# Tuning an antibody against a DUF4265 protein

The target is a DUF4265 domain-containing protein from Pseudomonadota. The site spans an acidic helical stretch, neighbouring strands and loops, and the C-terminal tail.

Target sequence: MSAEKVMFALDIENGWPPVSAEGAWCKRINGNYKLVNAPFFIPDLAYGDIFSAIPDEVNEHIFEFEVIKESGHSVIWVMNNNDIDTTFFIDMLKKLGCKVETLNQFSLMSVDVPPELDLDALDPLLDLHEKQGLEYAFPVWRHGD

Starting antibody Fv: VH: QVQLQESGPGLVKPSETLSLTCTVSGFYKYRSWGHWVRQAPGKGLEWLGVIDQGGRTSYNTPFTSRLTISVDTSKNQFSLKLSSVTAADTAVYYCARSLYSRFNHWGQGTLVTVSS VL: EIVLTQSPDFQSVTPKEKVTITCRASQSVGNRLHWYQQKPDQSPKLLIKHASQLLSGIPSRFSGSGSGTDFTLTINSLEAEDAATYYCQQKHENTWTFGQGTKLEIK

Co-folded model of the target and the binder:
Amino acid sequence: MSAEKVMFALDIENGWPPVSAEGAWCKRINGNYKLVNAPFFIPDLAYGDIFSAIPDEVNEHIFEFEVIKESGHSVIWVMNNNDIDTTFFIDMLKKLGCKVETLNQFSLMSVDVPPELDLDALDPLLDLHEKQGLEYAFPVWRHGD
Amino acid sequence: QVQLQESGPGLVKPSETLSLTCTVSGFYKYRSWGHWVRQAPGKGLEWLGVIDQGGRTSYNTPFTSRLTISVDTSKNQFSLKLSSVTAADTAVYYCARSLYSRFNHWGQGTLVTVSS
Amino acid sequence: EIVLTQSPDFQSVTPKEKVTITCRASQSVGNRLHWYQQKPDQSPKLLIKHASQLLSGIPSRFSGSGSGTDFTLTINSLEAEDAATYYCQQKHENTWTFGQGTKLEIK
């Protein structure tokens, strides 16, 4: 089943997010959707999640959704306001098994964190680059104890 | 850089409500675990509670009847209310942020004295 | 609820000596045991994460070991600036707890 781009309406609050809609790649699964990319602005949704939603009649945008089955993936949002060279950071994330997508016009990265990823390897990488000036948010965190 | 700063009254009367606010700067202010930790004079660190990225709370057992932690994402703040205070609640109160299981950022701390 | 018990509560030490601080958990916490340093009138500072992982910028004289229930923080050659109170900390389910602290002073 090929992926299709599904539009999500975003609630802008105090200038964030900087856009009113985000397109995300999804597959149709038994009348539901499966997310197949890491979102930049959609909170509470991660790669591989199965969710239900009803697109609106006019623009076919999703205003509300419900996660039916969590995939166990987590999401990290990375802001690079200081224009730090992120080549090594991205290479290491990919070697750990993360998927990384960038949105350079907003100095953002979205990082998919697979459930089997070794957190002991990830944490030093995040700590190092935070000290160099990257900032992180954790819109979805499903990695347990 | 993420920075946390406590604010609120430094003196609270017995039986009243202690109220503190933590202001968070940087990108993390939208999705993080926000904690309150206190330290009575000459004593160790005591975890009070947390509010998570979804607004859910968890409180240390002795405080479940008196403690409320809340978040105001539009102001990049999370807050502590501790009701029915006594002199035993005199402490330095820290707000802190955790990355999963550990505290990676701390506020400067603010002394709150409970006295008539 | 997991209780963390540190030993000793207090230790007076000579510079250049080796210092060992222990933390015992009432039940297994795997490797999710973290160490903090707190100097007088300062906020705590994360020193070691996940039992043995030194944070960037922490001097190599600090080390941590252990897993399960028994953990150790070691300072191999004490410096005067290491005089502080040290805490272990864990998370289990939705509860974070600290050990009672170990205060180190310089003789």
């Amino acid at each position: 089943m090929s992926a299709e781009k599904v539009m999500f309406a975003l609630d802008i609050e105090n200038g964030w997010p900087p856009v009113s809609a985000e397109g995300a790649w999804c597959k149709r699964i038994n009348g539901n959707y499966k997310l197949v990319n890491a979102p930049f602005f959609i909170p509470d949704l991660a790669y591989g999640d199965i969710f239900s939603a009803i697109p609106d009649e006019v623009n076919e945008h999703i205003f509300e959704f419900e996660v039916i089955k969590e995939s166990g993936h987590s999401v990290i949002w990375v802001m690079n306001n200081n224009d730090i060279d992120t080549t090594f950071f991205i290479d290491m994330l990919k070697k750990l098994g993360c998927k990384v997508e960038t949105l350079n016009q907003f100095s953002l990265m979205s990082v998919d964190v697979p459930p089997e990823l070794d957190l002991d390897a990830l944490d030093p990488l995040l700590d190092l680059h935070e000290k160099q000036g990257l900032e992180y948010a954790f819109p979805v965190w499903r990695h347990g104890d | 850089q993420v920075q946390l700063q406590e604010s609120g009254p430094g003196l609270v009367k017995p039986s009243e409500t202690l109220s503190l606010t933590c202001t968070v700067s940087g990108f993390y202010k939208y999705r993080s675990w926000g904690h309150w930790v206190r330290q009575a004079p000459g004593k160790g660190l005591e975890w009070l509670g947390v509010i998570d990225q979804g607004g859910r709370t968890s409180y240390n057992t002795p405080f479940t009847s008196r403690l409320t932690i809340s978040v105001d994402t539009s102001k990049n703040q999370f807050s502590l209310k501790l009701s029915s205070v006594t002199a035993a609640d005199t402490a330095v109160y820290y707000c802190a942020r955790s990355l999963y299981s550990r505290f990676n950022h701390w506020g400067q701390g603010t002394l709150v004295t409970v006295s008539s | 609820e997991i209780v963390l018990t540190q030993s000793p509560d207090f230790q007076s030490v000579t510079p250049k000596e080796k210092v060992t601080i222990t933390c015992r958990a009432s039940q297994s916490v795997g490797n999710r045991l973290h160490w903090y340093q707190q100097k007088p009138d300062q906020s705590p500072k994360l020193l070691i994460k996940h039992a043995s992982q030194l944070l960037s910028g922490i001097p190599s004289r600090f080390s941590g070991s252990g897993s399960g229930t028994d953990f150790t923080l070691t300072i191999n050659s004490l410096e005067a600036e290491d005089a502080a109170t040290y805490y272990c900390q864990q998370k289990h389910e939705n509860t974070w707890t600290f050990g009672q602290g170990t205060k180190l002073e310089i003789k």

All structures and outcomes here come from computational prediction, not measurement. HC and LC mark the antibody's heavy and light chains, unprefixed residues belong to the target, and numbering runs sequentially along each chain. Only changes that improve on the best design so far carry forward.

## 1. HC R31I

HC R31I is predicted to be tolerated, ranking about level with the start, and is not kept. Isoleucine gives up a salt bridge to D44, a backbone hydrogen bond with F138 and packing against P139. New contacts, including a hydrogen bond from HC S32 to the F138 backbone, may compensate.

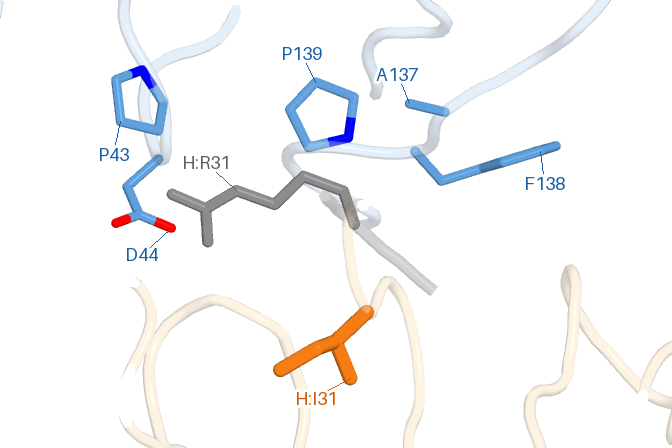
HC R31I near D44, F138 and P139, with the old side chain gray, the new one orange and target residues blue. The close-ups each come from a single predicted structure, whose polar contacts are dashed; the text follows the consensus of the predictions, so the two can differ.

## 2. LC N31P

With LC N31P, the modelled interface deteriorates. The asparagine only grazes D120, and the proline cannot be placed reliably, so the contacts offer no clear explanation.

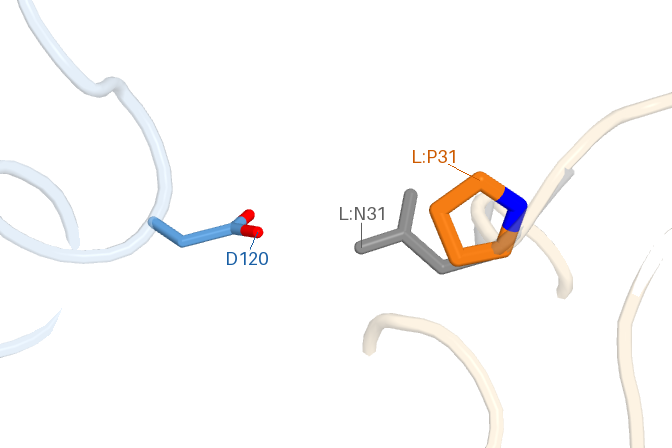
LC N31P beside target D120.

## 3. HC Y100L

HC Y100L ranks higher and is kept. Tyrosine lies against W141 and H143, whereas leucine touches D123, L126, F138 and W141. The compact, branched side chain probably fits better between the helix and the aromatic loop residues.

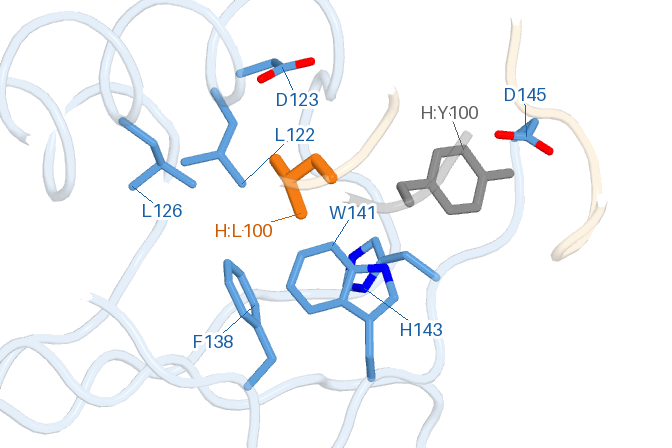
HC Y100L among target D123, L126, F138, W141 and H143.

## 4. HC S101Y

The predicted effect of HC S101Y is strongly positive, and it carries forward. Serine's hydrogen bond to D123 gives way to packing against L119, suggesting that covering this hydrophobic side chain is worth more. Elsewhere, HC Y28 regains contacts with E130 and Y136, and HC R31 its bridge to D44.

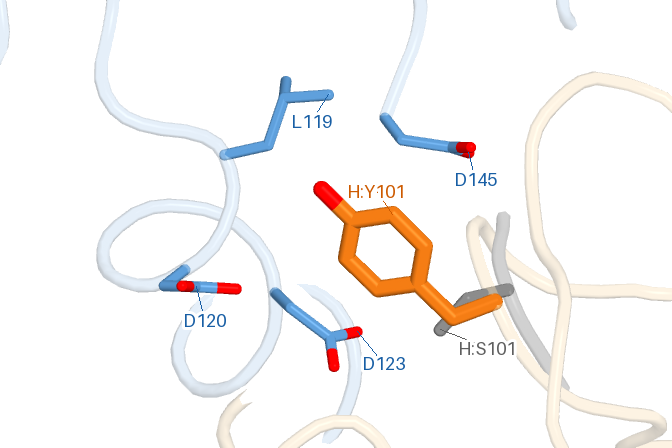
HC S101Y with target L119, D120 and D123.

## 5. HC K29L + LC K49Y

HC K29L + LC K49Y scores above the best design so far and replaces it. Neither residue at HC 29 holds a lasting target contact. At LC 49, a framework position, tyrosine gives up the salt bridge to D127 but still rests against it and reaches P124, as does LC H50. Aromatic rings often pack well against proline, though this variant cannot separate the two changes.

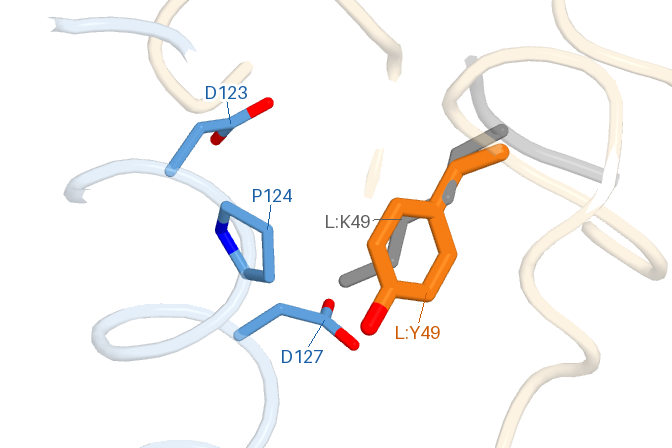
LC K49Y near target P124 and D127.

## 6. LC Y49K

The reversal LC Y49K ranks lower, so tyrosine stays. Lysine recovers the D127 salt bridge but loses P124. This isolates the tyrosine's contribution and suggests that packing on this part of the helix matters more than charge pairing.

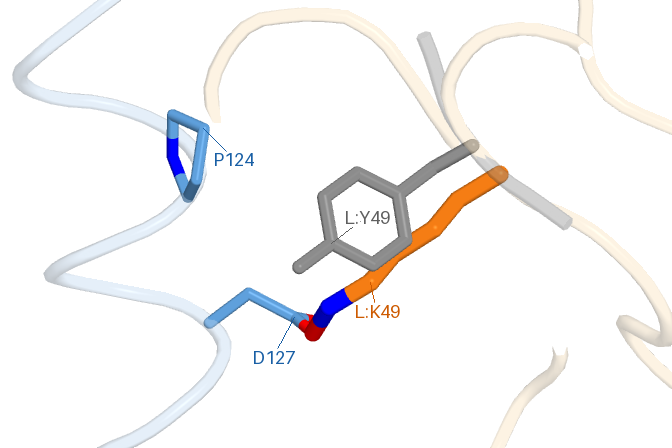
LC Y49K beside target P124 and D127.

## 7. HC Y30I + HC R31T + HC L99H

The modelled interface deteriorates sharply with HC Y30I + HC R31T + HC L99H. Threonine loses arginine's salt bridge and backbone hydrogen bonds. Histidine keeps leucine's F138 contact but leaves D127 for E130 and Y136, while HC 30 has no stable contact either way. The blame cannot be assigned to one change.

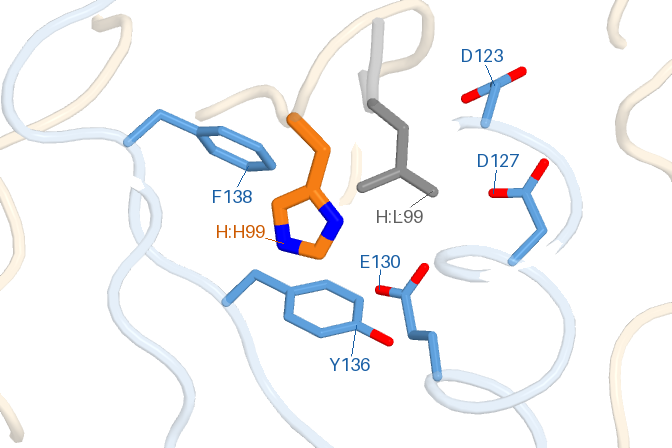
HC L99H among target D127, E130, Y136 and F138.

## 8. HC R31S + LC N31T + LC Y49K

HC R31S + LC N31T + LC Y49K ranks far lower. Serine merely brushes Y136 and A137, abandoning arginine's links to D44, F138 and P139, and LC T31 loses a marginal D120 contact. The lysine, already unfavourable alone, bridges to D127 but gives up P124 and sits near the positive K131.

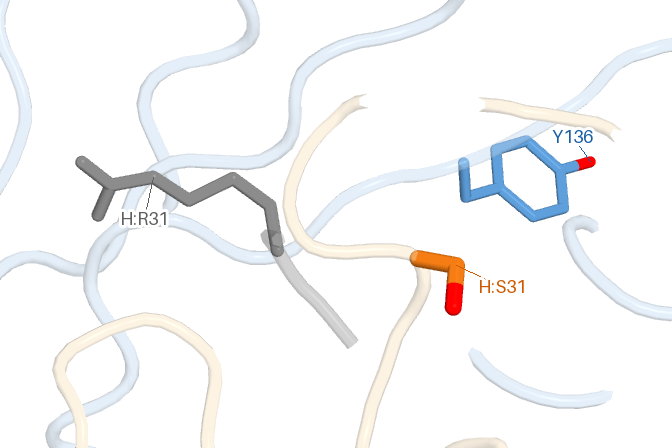
HC R31S near target Y136, with the old binder overlaid on the new pose.

## 9. HC Y28F + LC L55D + LC H92Y

HC Y28F + LC L55D + LC H92Y is predicted to be advantageous, and all three are kept. Aspartate turns leucine's packing against K131 into a salt bridge, despite the nearby negative D127. LC Y92 rests against D145, which histidine only skimmed, and LC R32 gains a bridge there. HC 28 stays peripheral. The light-chain contacts plausibly explain the gain, but no change is tested alone.

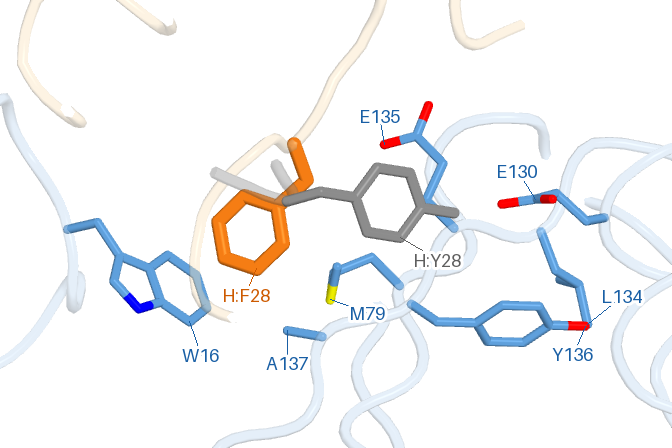
HC Y28F near target E135, Y136 and A137.

## 10. HC R31G + LC Q53T + LC N94S

For HC R31G + LC Q53T + LC N94S, the predicted effect is negative. Glycine preserves the backbone hydrogen bond with F138 but loses arginine's other contacts. Neither light-chain position steadily engages the target before or after, making glycine the likeliest, though unproven, cause.

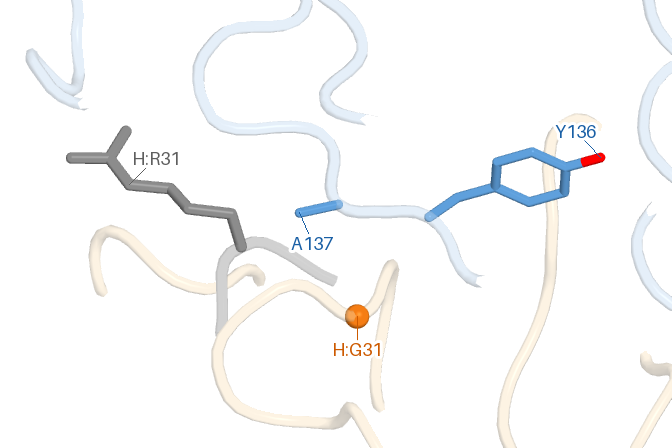
HC R31G near target Y136 and A137, with the old binder overlaid on the new pose.

## 11. HC R102Y

HC R102Y scores below the best design so far. Arginine forms salt bridges with D123 and D127. Tyrosine touches both and hydrogen-bonds to D127, but a neutral ring apparently cannot replace a positive charge between two carboxylates.

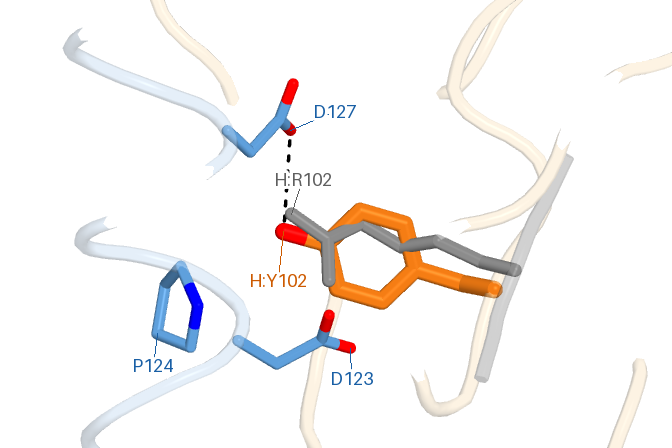
HC R102Y beside target D123 and D127.

## 12. HC L99T

HC L99T is predicted to be damaging. Leucine nestles against L126, D127 and F138, while threonine only skims the helix's acidic residues. It is probably too short and polar for this hydrophobic patch.

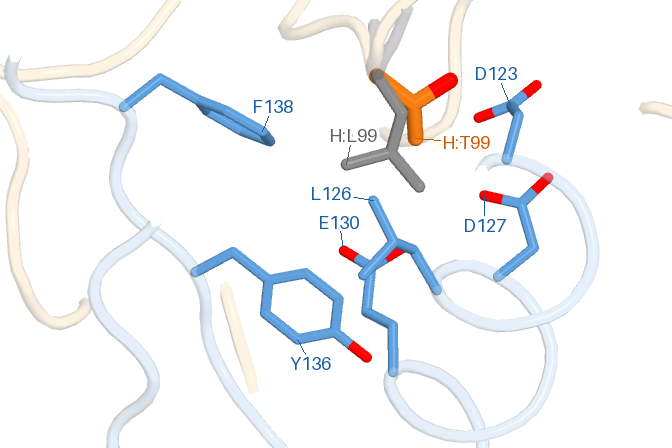
HC L99T among target L126, D127 and F138.

## 13. HC Y101P

HC Y101P has a strongly negative predicted effect. Packing against L119 and D123 dwindles to glancing contact with D123 and D145, and LC R32 loses its D145 bridge. Like the original serine, proline misses L119, and it may also distort the loop.

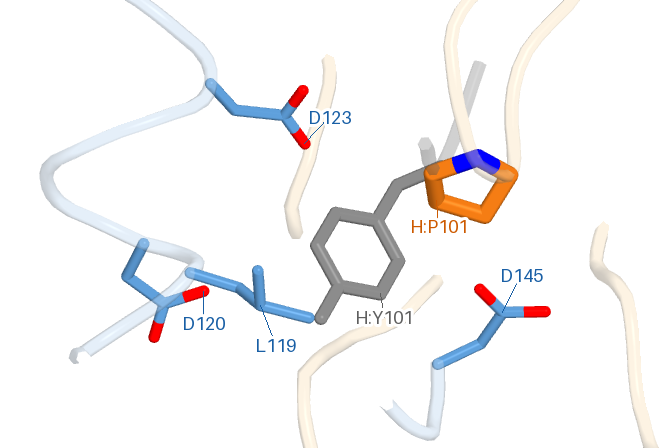
HC Y101P with target L119, D123 and D145.

## 14. LC Y49K + LC D55E + LC K91T

LC Y49K + LC D55E + LC K91T ranks lower. Glutamate preserves the K131 bridge, so the other changes look more costly. Threonine drops the salt bridge to D145, and LC K49 again trades P124 packing for a D127 bridge close to K131.

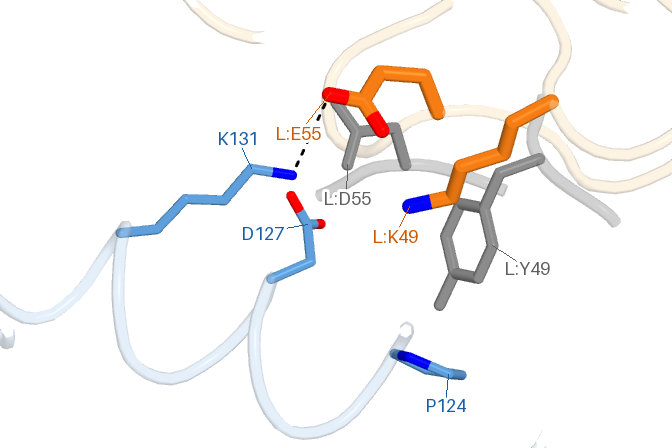
LC D55E and LC Y49K near target P124, D127 and K131.

## 15. HC R31G + LC Y49K + LC E93S

With HC R31G + LC Y49K + LC E93S, the modelled interface deteriorates. Serine retains the hydrogen bond to D145, which LC 93 makes through its backbone. Glycine's lost links to D44, F138 and P139, and lysine's loss of P124, are more probable causes.

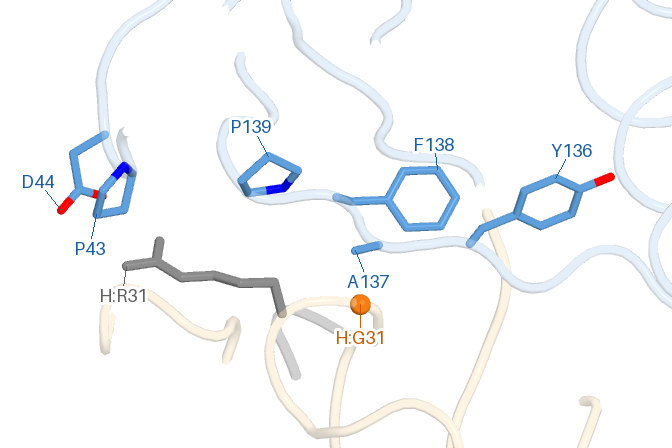
HC R31G near target D44, F138 and P139.

## What this target wants

The best design overall is variant 9, which ranks far higher than the start and has a confidently predicted interface. It carries HC Y28F + HC K29L + HC Y100L + HC S101Y + LC K49Y + LC L55D + LC H92Y.

Final sequence: VH: QVQLQESGPGLVKPSETLSLTCTVSGFFLYRSWGHWVRQAPGKGLEWLGVIDQGGRTSYNTPFTSRLTISVDTSKNQFSLKLSSVTAADTAVYYCARSLLYRFNHWGQGTLVTVSS VL: EIVLTQSPDFQSVTPKEKVTITCRASQSVGNRLHWYQQKPDQSPKLLIYHASQLDSGIPSRFSGSGSGTDFTLTINSLEAEDAATYYCQQKYENTWTFGQGTKLEIK

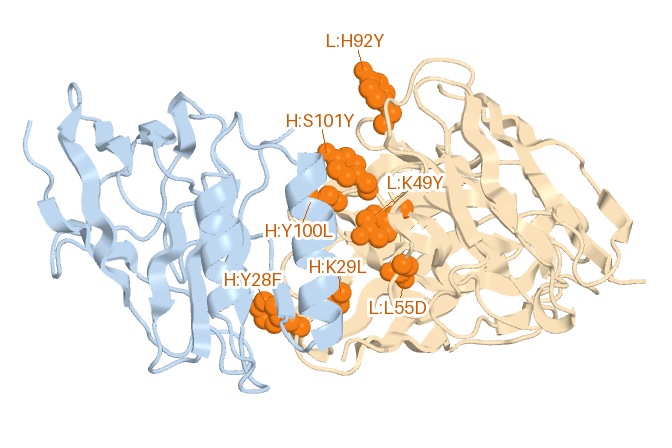
The final complex, with the target pale blue, the binder pale orange and side chains that differ from the start as orange spheres.

The predictions favour a hydrophobic centre in the third heavy-chain binding loop: HC L99 against L126 and F138, HC L100 against W141, and HC Y101 over L119. LC Y49 extends this packing to P124.

Around that centre, they favour complementary charges, most clearly HC R102 between D123 and D127. Support for LC K91 at D145 and an acidic LC 55 at K131 comes only from combined changes. HC R31 bridges to D44, yet isoleucine is tolerated there in the starting design; glycine, serine and threonine appear only in combinations, all ranking lower.

The predictions argue against threonine at HC 99, proline at HC 101 or LC 31, a neutral ring at HC 102, and lysine at LC 49, even though it offers a salt bridge.